An exposed phenylalanine, in a loop between helices, marks the site on holo-[acyl-carrier-protein] synthase from Fibrobacterota against which a nanobody was modelled. All structures and effects described here are computed predictions, plausible but untested by experiment.

Target sequence: MIKGIGTDVVEIQRIEKMISNYGDLFLKKVFTEQEMAFCNRMAFPAPHFAGRWAAKEAFYKALPVSCQQHSFWKSIEIIPGEDGRKPVVRIIDEKLKEVLKGESVSSVHVSISHERSICTAVVIIE

Starting nanobody: QVQLQESGGGLVEAGGSLRLSCLGSGLISTVYRMGWFRQAPGKEREFVASILIKTGGTNYADSVKGRFTISRDNAKNTVYLQMSSLKPEDTAVYYCAGKPLGGSVVWGQGTQVTVSS

Computed backbone of the complex, before any changes:
């Protein structure tokens, strides 16, 4: 059944300030090359980066406690699904994959929404 | 308030070059990112290039990589787009855009670029 639920809310301007001040130094620490390529194609990338930030935070909070020490910013990536509509979580880190299998995790679900200045994400692990 | 004014558009032969300029005024110090977009007749406005004002980091659409260069002169509040090896498919109205921290995108009025074969 559901093994965890996590949520996070982030102000887009917080992400904008980090991009403004640090550029790729910030982005490369948090996001994968695929995530950066996708977001940077957008007219204004910051909301898209903010959504992925919130999703990564929500994912961490949804993890079983035993798995949390193996999850870092780039342990997962948030990519568009096959039709480009719904985001999908892809687990990148091999150790994280192992510990998730050990906890009998079968799927990870994510939903991202934003309104004007705020992004939110919900992650469900089952 | 931020205002943006493009200049430098015109008619040019295929293979030629143009430099577009975008002059910013008003609360321009709040703008952390500036860029260029273009819109051809009957098409959606598409991203061309952008630059981060503080760090100078650039990003380009795949269709223009290696041919276009975005740059900035912060003392003049101006961003440039140097276009080289122009093709007929580069024909469009080019818009400057600026993104203030915490504010809505600001658009210029656009400048026409026409590349003839």
């Amino acid at each position: 059944m559901i093994k965890g639920i996590g949520t996070d809310v982030v102000e887009i301007q917080r992400i904008e300030k980090m991009i403004s001040n640090y550029g790729d130094l910030f982005l490369k620490k948090v996001f994968t090359e695929q995530e950066m390529a996708f977001c940077n194609r957008m007219a204004f990338p910051a909301p898209h980066f903010a959504g992925r930030w919130a999703a990564k935070e929500a994912f961490y909070k949804a993890l079983p406690v035993s798995c949390q020490q193996h999850s870092f910013w780039k342990s997962i990536e948030i990519i568009p699904g096959e039709d480009g509509r719904k985001p999908v979580v892809r687990i990148i880190d091999e150790k994280l994959k192992e510990v998730l299998k050990g906890e009998s995790v079968s799927s990870v679900h994510v939903s991202i929404s934003h309104e004007r200045s705020i992004c939110t994400a919900v992650v469900i692990i089952e | 308030q931020v205002q943006l004014q493009e200049s430098g558009g015109g008619l040019v032969e295929a293979g030629g070059s143009l430099r577009l300029s975008c002059l910013g005024s008003g609360l321009i110090s709040t703008v952390y990112r500036m860029g260029w977009f273009r819109q051809a007749p009957g098409k959606e406005r598409e991203f061309v290039a952008s630059i981060l004002i503080k760090t100078g980091g650039t990003n380009y659409a795949d269709s223009v990589k290696g041919r276009f260069t975005i740059s900035r002169d912060n003392a003049k509040n101006t961003v440039y787009l140097q276009m080289s090896s122009l093709k007929p498919e580069d024909t469009a109205v080019y818009y400057c855009a600026g993104k203030p921290l915490g504010g809505s995108v600001v658009w210029g009025q656009g400048t026409q670029v026409t590349v003839s074969s």

Numbering is sequential along each chain, rather than by an antibody scheme. All mutations were in the binder, and the starting nanobody was the first lead.

## Design 1

The P100Y, L101Q, G102Y variant was predicted to be a far worse binder than the current lead. In the lead's CDR3, Leu101 lay against target Glu16 and Lys17, Gly102 hydrogen-bonded to Glu16 through its backbone, and Pro100 grazed it. The variant could not be placed reliably; two added rings may have crowded this helix.

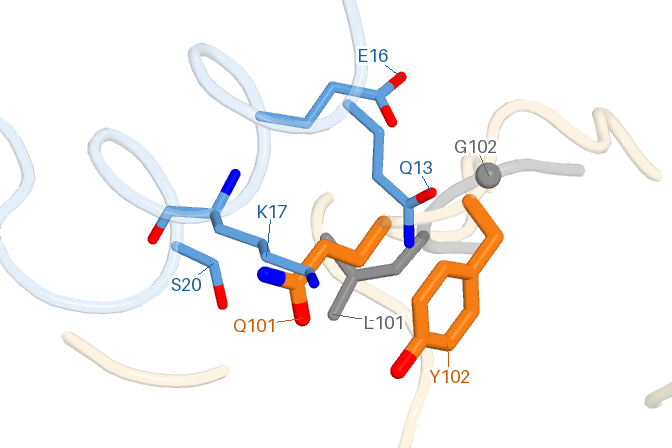
G102Y and L101Q overlaid on the lead's pose near target Glu16 and Lys17, with old side chains gray, new ones orange and target residues blue. Here and below, any dashes link polar atoms that lie close in one sampled model; the text goes by what most predictions agree on, which may be fewer bonds.

## Design 2

The Y32T, R33G, L52H variant appeared, in the model, to bind far less strongly. The replaced residues had covered target Glu16 and Ser20, Pro45, and Ile19, respectively. No reliable pose emerged, perhaps because smaller or more polar side chains gave up too much packing.

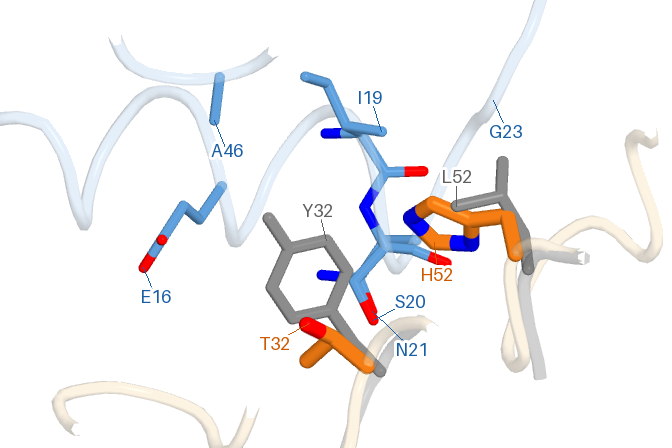
L52H and Y32T overlaid on the lead's pose near target Glu16, Ile19 and Ser20.

## Design 3

R33Y, in CDR1, was scored as a probable improvement. The arginine had only rested against target Pro45. Tyrosine kept that contact, added Phe44 and hydrogen-bonded to the Ala43 backbone, suggesting that a ring with a polar tip suited this loop. It became the current lead.

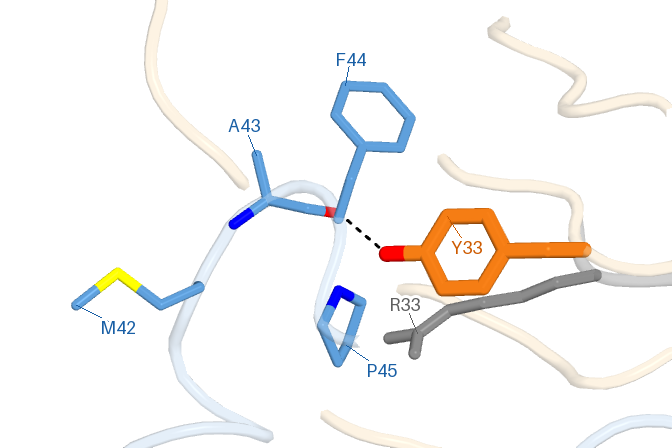
R33Y beside target Ala43, Phe44 and Pro45.

## Design 4

Introduced together, Y32F, L52F and P100V greatly compromised predicted affinity. Without a hydroxyl, binder Phe32 lost the hydrogen bond to target Glu16 and lay against Ile19 and Ser20. The bulkier Phe52 reached beyond Ile19 to Gly23, Asp24 and Leu27, while Val100 made no lasting contact. The pose shifted, drawing binder Tyr33 and Phe37 off target Phe44.

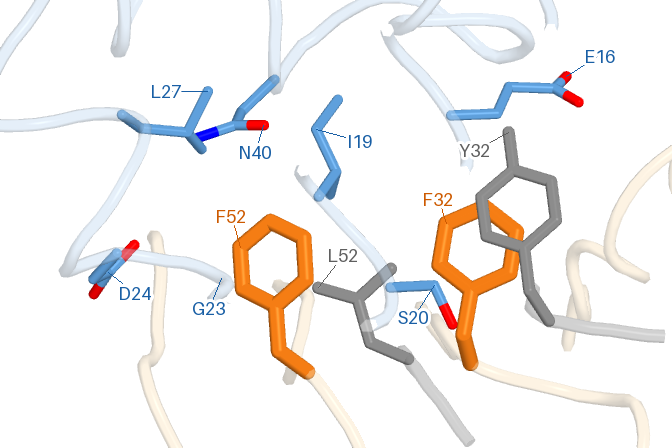
L52F and Y32F near target Glu16, Ile19, Gly23 and Leu27.

## Design 5

T55N, N59D and S104Q greatly weakened predicted binding, leaving no dependable pose. In the lead, Thr55 lay against target Tyr22, Asn59 brushed Asn40 and Ser104 had no steady partner. Such modest contacts did not explain so large a loss.

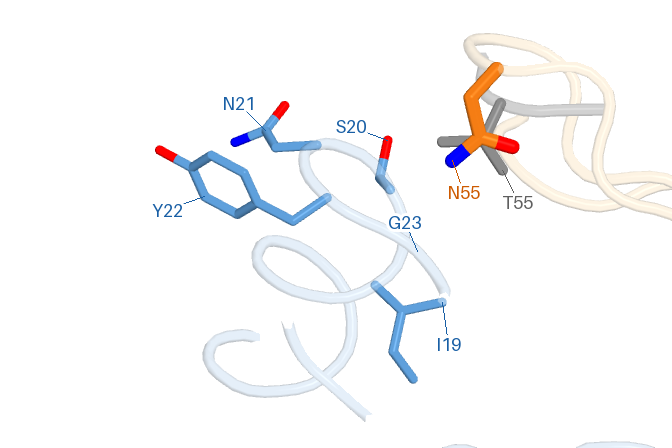
T55N near target Asn21, Tyr22 and Gly23.

## Design 6

The Y33R, K99E, V105L variant was a far worse predicted binder than the current lead, and its placement was uncertain. Binder Tyr33 and Val105 had both touched target Phe44, and Lys99 had formed a salt bridge with Glu16. Reversing that charge plausibly caused repulsion, although this was not tested alone.

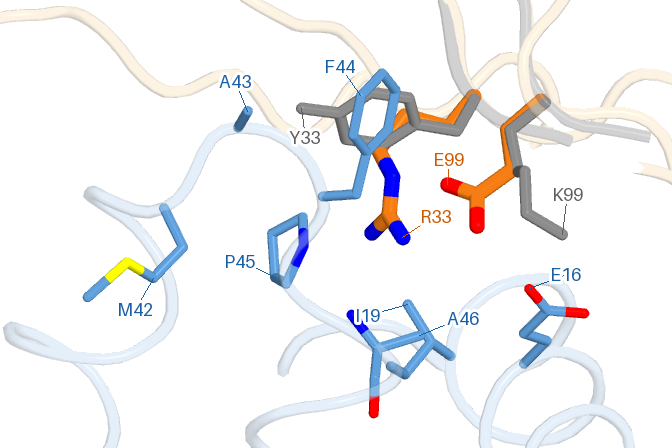
Y33R and K99E overlaid on the lead's pose near target Glu16 and Phe44.

## Design 7

With T30S, Y33R and G57D, the modelled nanobody seemed to bind far more strongly. The restored Arg33 gave up target Phe44 but hydrogen-bonded to the backbones of Asn40, Met42 and Ala43, whose carbonyls suit a guanidinium group. Where glycine had made no steady contact, binder Asp57 bonded to the backbone of target Asp24 despite their like charges. Position 30 stayed off the interface.

Because tyrosine had beaten arginine in design 3, the gain probably depended on the accompanying mutations, but none was isolated. All three were carried forward.

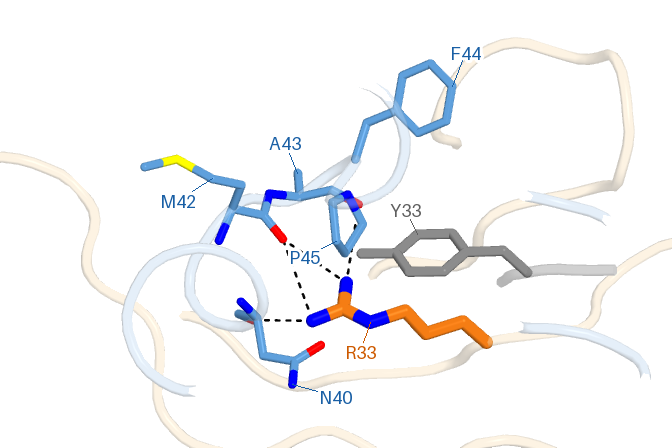
Y33R beside target Asn40, Met42, Ala43 and Pro45.

## Design 8

L52M, K54Q and L101Y were together scored as probably much worse. The lead's Leu52 had contacted target Ile19 and Gly23, Lys54 had hydrogen-bonded to Asn21, and Leu101 had covered Glu16 and Lys17. No credible pose remained, possibly because several contacts along one helix were disturbed at once.

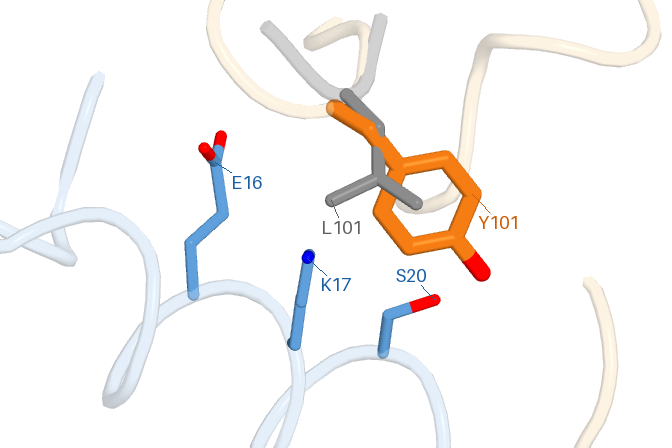
L101Y overlaid on the lead's pose near target Glu16, Lys17 and Ser20.

## Design 9

Introduced alone, G102H lowered predicted affinity. The glycine had only skimmed target Glu16, whereas histidine hydrogen-bonded to Gln13. The contacts did not explain the loss; CDR3 may have needed glycine's backbone freedom.

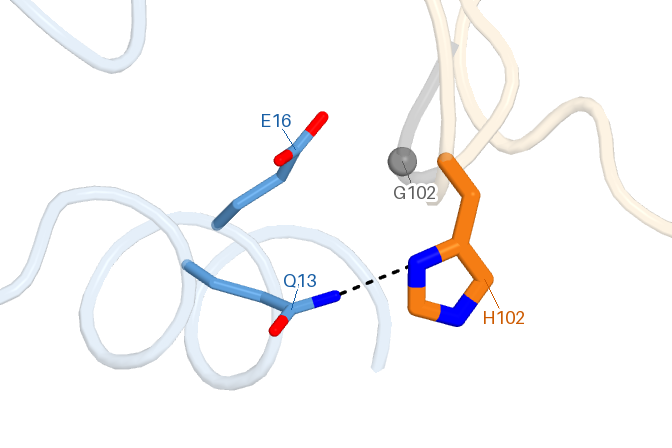
G102H beside target Gln13 and Glu16.

## Design 10

R33K, P100E and L101W sharply weakened predicted binding, and no pose was trustworthy. Lysine could hardly reproduce binder Arg33's spread of bonds to the target's Asn40–Ala43 backbone. The other mutations would have put an acid and a large ring near target Glu16, so the cause remained ambiguous.

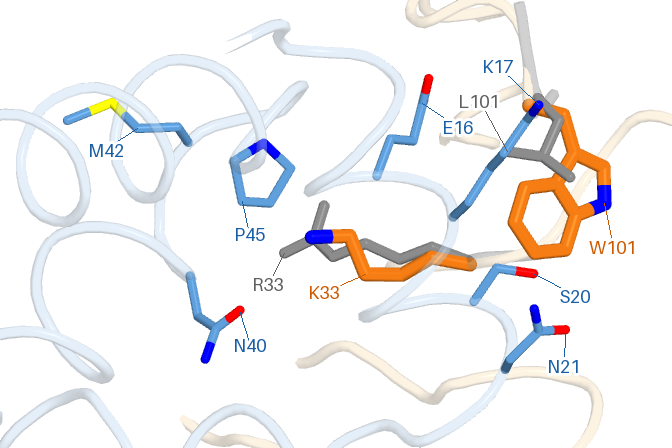
L101W and R33K overlaid on the lead's pose near target Glu16, Lys17, Asn40 and Met42.

## Design 11

The Y32M variant was predicted to be a far poorer binder than the current lead. Methionine touched target Ile19 and Ser20 but lost tyrosine's packing and hydrogen bond with Glu16. Binder Arg33 also lost its backbone bonds, which new bonds from Arg33 to Asn40 and Gly102 to Glu16 did not offset. The tyrosine thus probably both anchored the helix and positioned its neighbor.

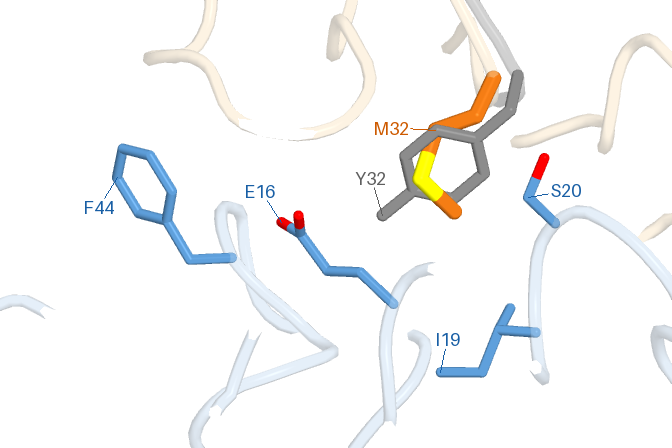
Y32M near target Glu16, Ile19 and Ser20.

## Design 12

The K99N variant seemed to bind more strongly in the model. It traded a salt bridge with target Glu16 and contact with Phe44 for a hydrogen bond to the Ala43 backbone, and binder Gly102 regained its backbone bond to Glu16. A short amide may have fitted better than a long, flexible lysine. This became the current lead.

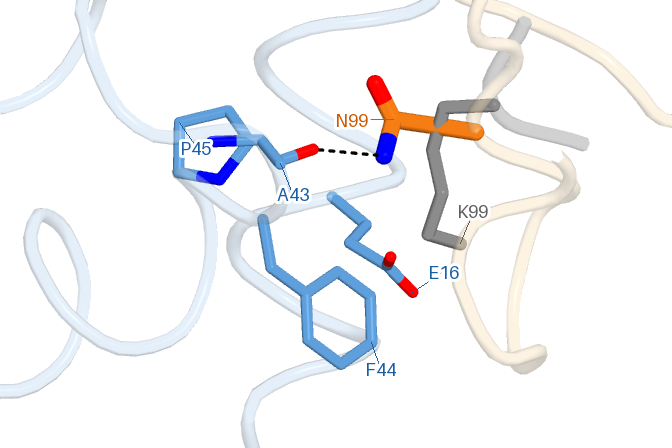
K99N near target Glu16, Ala43 and Phe44.

## Design 13

D57R was scored as a probable large loss. Arginine formed a salt bridge with target Asp24 but gave up the bond to its backbone and approached the like-charged Lys28. Binder Thr55 and Asn59 lost their respective packing with Tyr22 and bond to Asn40, although binder Asp62 gained a salt bridge with Arg41. Backbone bonding apparently mattered more here than complementing Asp24's charge.

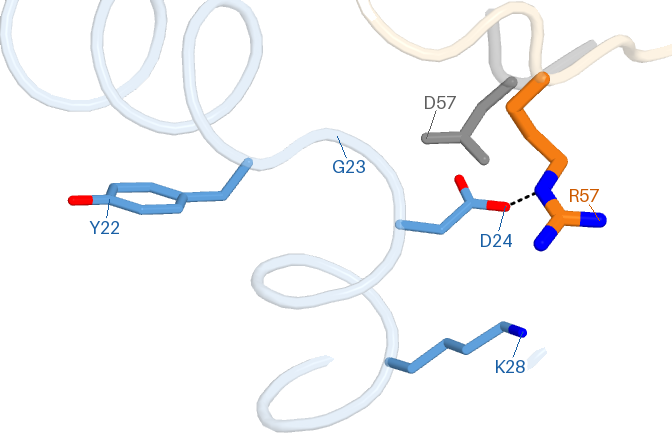
D57R beside target Asp24 and Lys28.

## Design 14

With V105P, predicted affinity was roughly conserved. Valine had lain against target Ala43 and proline lay against Phe44, so one small nonpolar contact appeared to substitute for another. The lead kept valine.

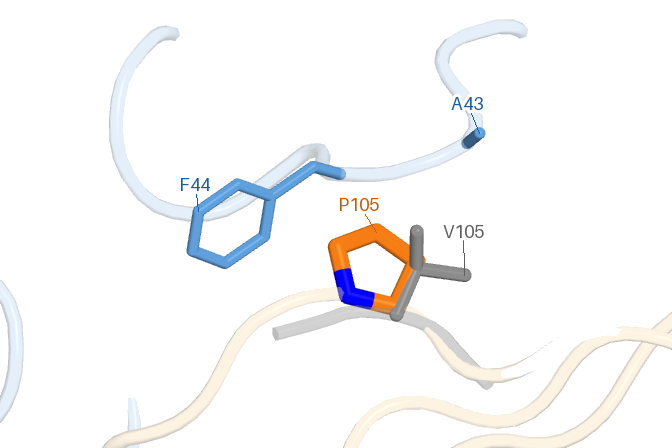
V105P beside target Ala43 and Phe44.

## Design 15

Y32E, R33Q and S104E greatly weakened predicted binding, with no reliable placement. The variant removed binder Tyr32 from target Glu16, Ile19 and Ser20, and Arg33 from the Asn40 and Met42 backbones; Ser104 had no steady contact. An acid facing Glu16 may have compounded these losses.

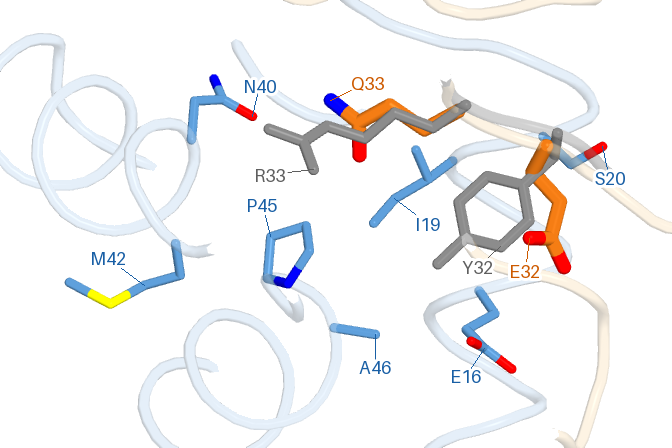
Y32E and R33Q overlaid on the lead's pose near target Glu16, Asn40 and Met42.

## Design 16

The R33K, D57E, S104I variant was a much worse predicted binder and also lacked a dependable pose. Although charges were preserved, binder Arg33 and Asp57 had both bonded to target backbone, which likely demanded a particular reach and shape. The effect of the previously unengaged position 104 could not be separated.

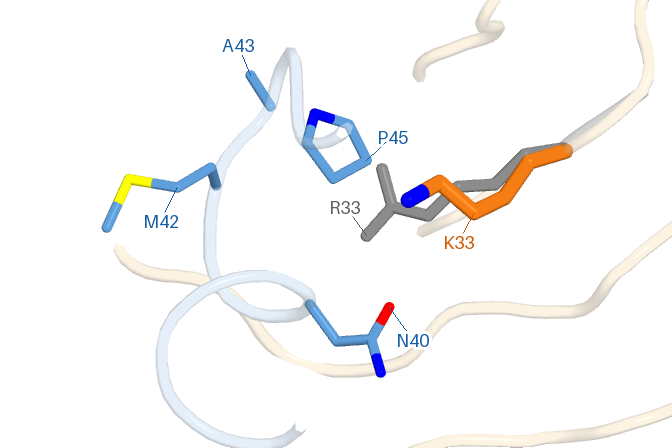
R33K overlaid on the lead's pose near target Asn40, Met42 and Pro45.

## Design 17

The N99A variant appeared to bind less strongly in the model. Alanine lost the bond to the target's Ala43 backbone, and binder Tyr32 lost its bond to Glu16. Asparagine's advantage therefore seemed to involve its amide as well as its modest size.

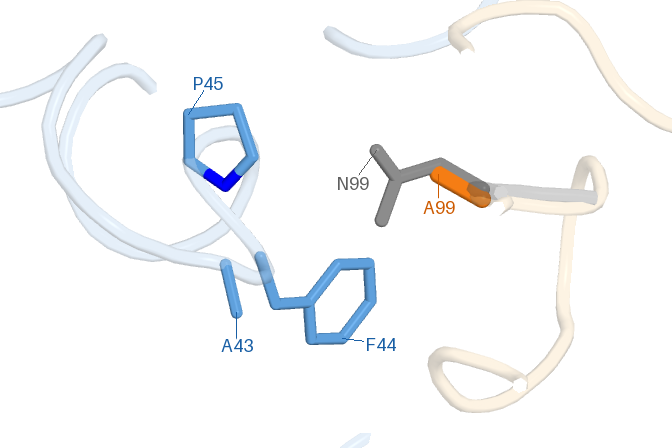
N99A near target Ala43, Phe44 and Pro45.

## Design 18

L52D was scored as probably far worse. Leucine had fitted against target Ile19 and Gly23, a nonpolar patch ill suited to a charge, which aspartate scarcely reached. Binder Arg33, Lys54 and Thr55 also lost contacts with the Met42 backbone, Asn21 and Tyr22, respectively.

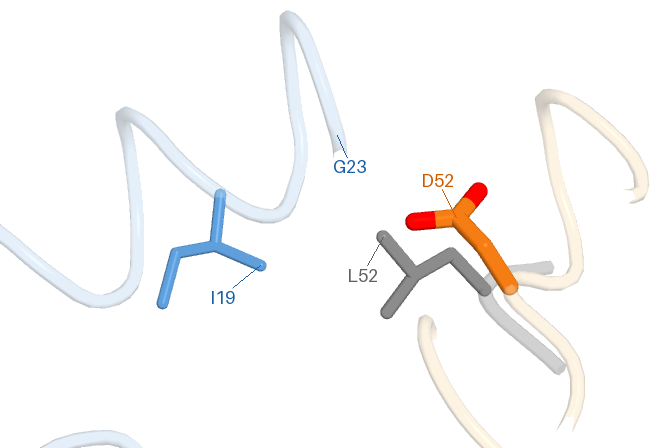
L52D beside target Ile19 and Gly23.

## Final design and target preferences

Design 12 was the best overall, differing from the start by T30S, G57D and K99N. It had a confidently modelled interface and was predicted to bind far better than the starting nanobody.

Final sequence: QVQLQESGGGLVEAGGSLRLSCLGSGLISSVYRMGWFRQAPGKEREFVASILIKTGDTNYADSVKGRFTISRDNAKNTVYLQMSSLKPEDTAVYYCAGNPLGGSVVWGQGTQVTVSS

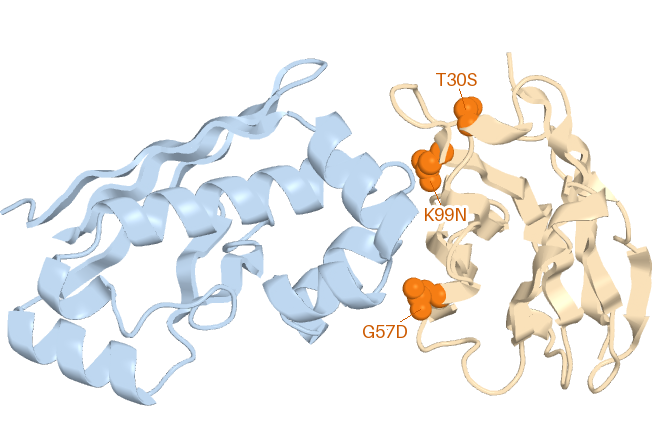
The final complex, with the target pale blue, the binder pale orange and side chains differing from the start as orange spheres.

Along the target's Glu16–Asp24 stretch, the predictions favored binder Tyr32, for its ring and its bond to Glu16, nonpolar Leu52 against Ile19, and a short aspartate at 57 bonding to the Asp24 backbone. At the Asn40–Pro45 loop, they favored backbone hydrogen bonds from asparagine at 99 and arginine at 33, although tyrosine at 33 did better in the starting background. Glycine was preferred to histidine at 102, and either valine or proline served at 105. Binder Lys54, Thr55, Asn59 and Leu101 made supporting contacts but were never varied alone.

The predictions argued against removing the tyrosine at 32, placing an acid at 52 or lengthening residue 57, and against assuming that a salt bridge would outperform a well-placed backbone hydrogen bond.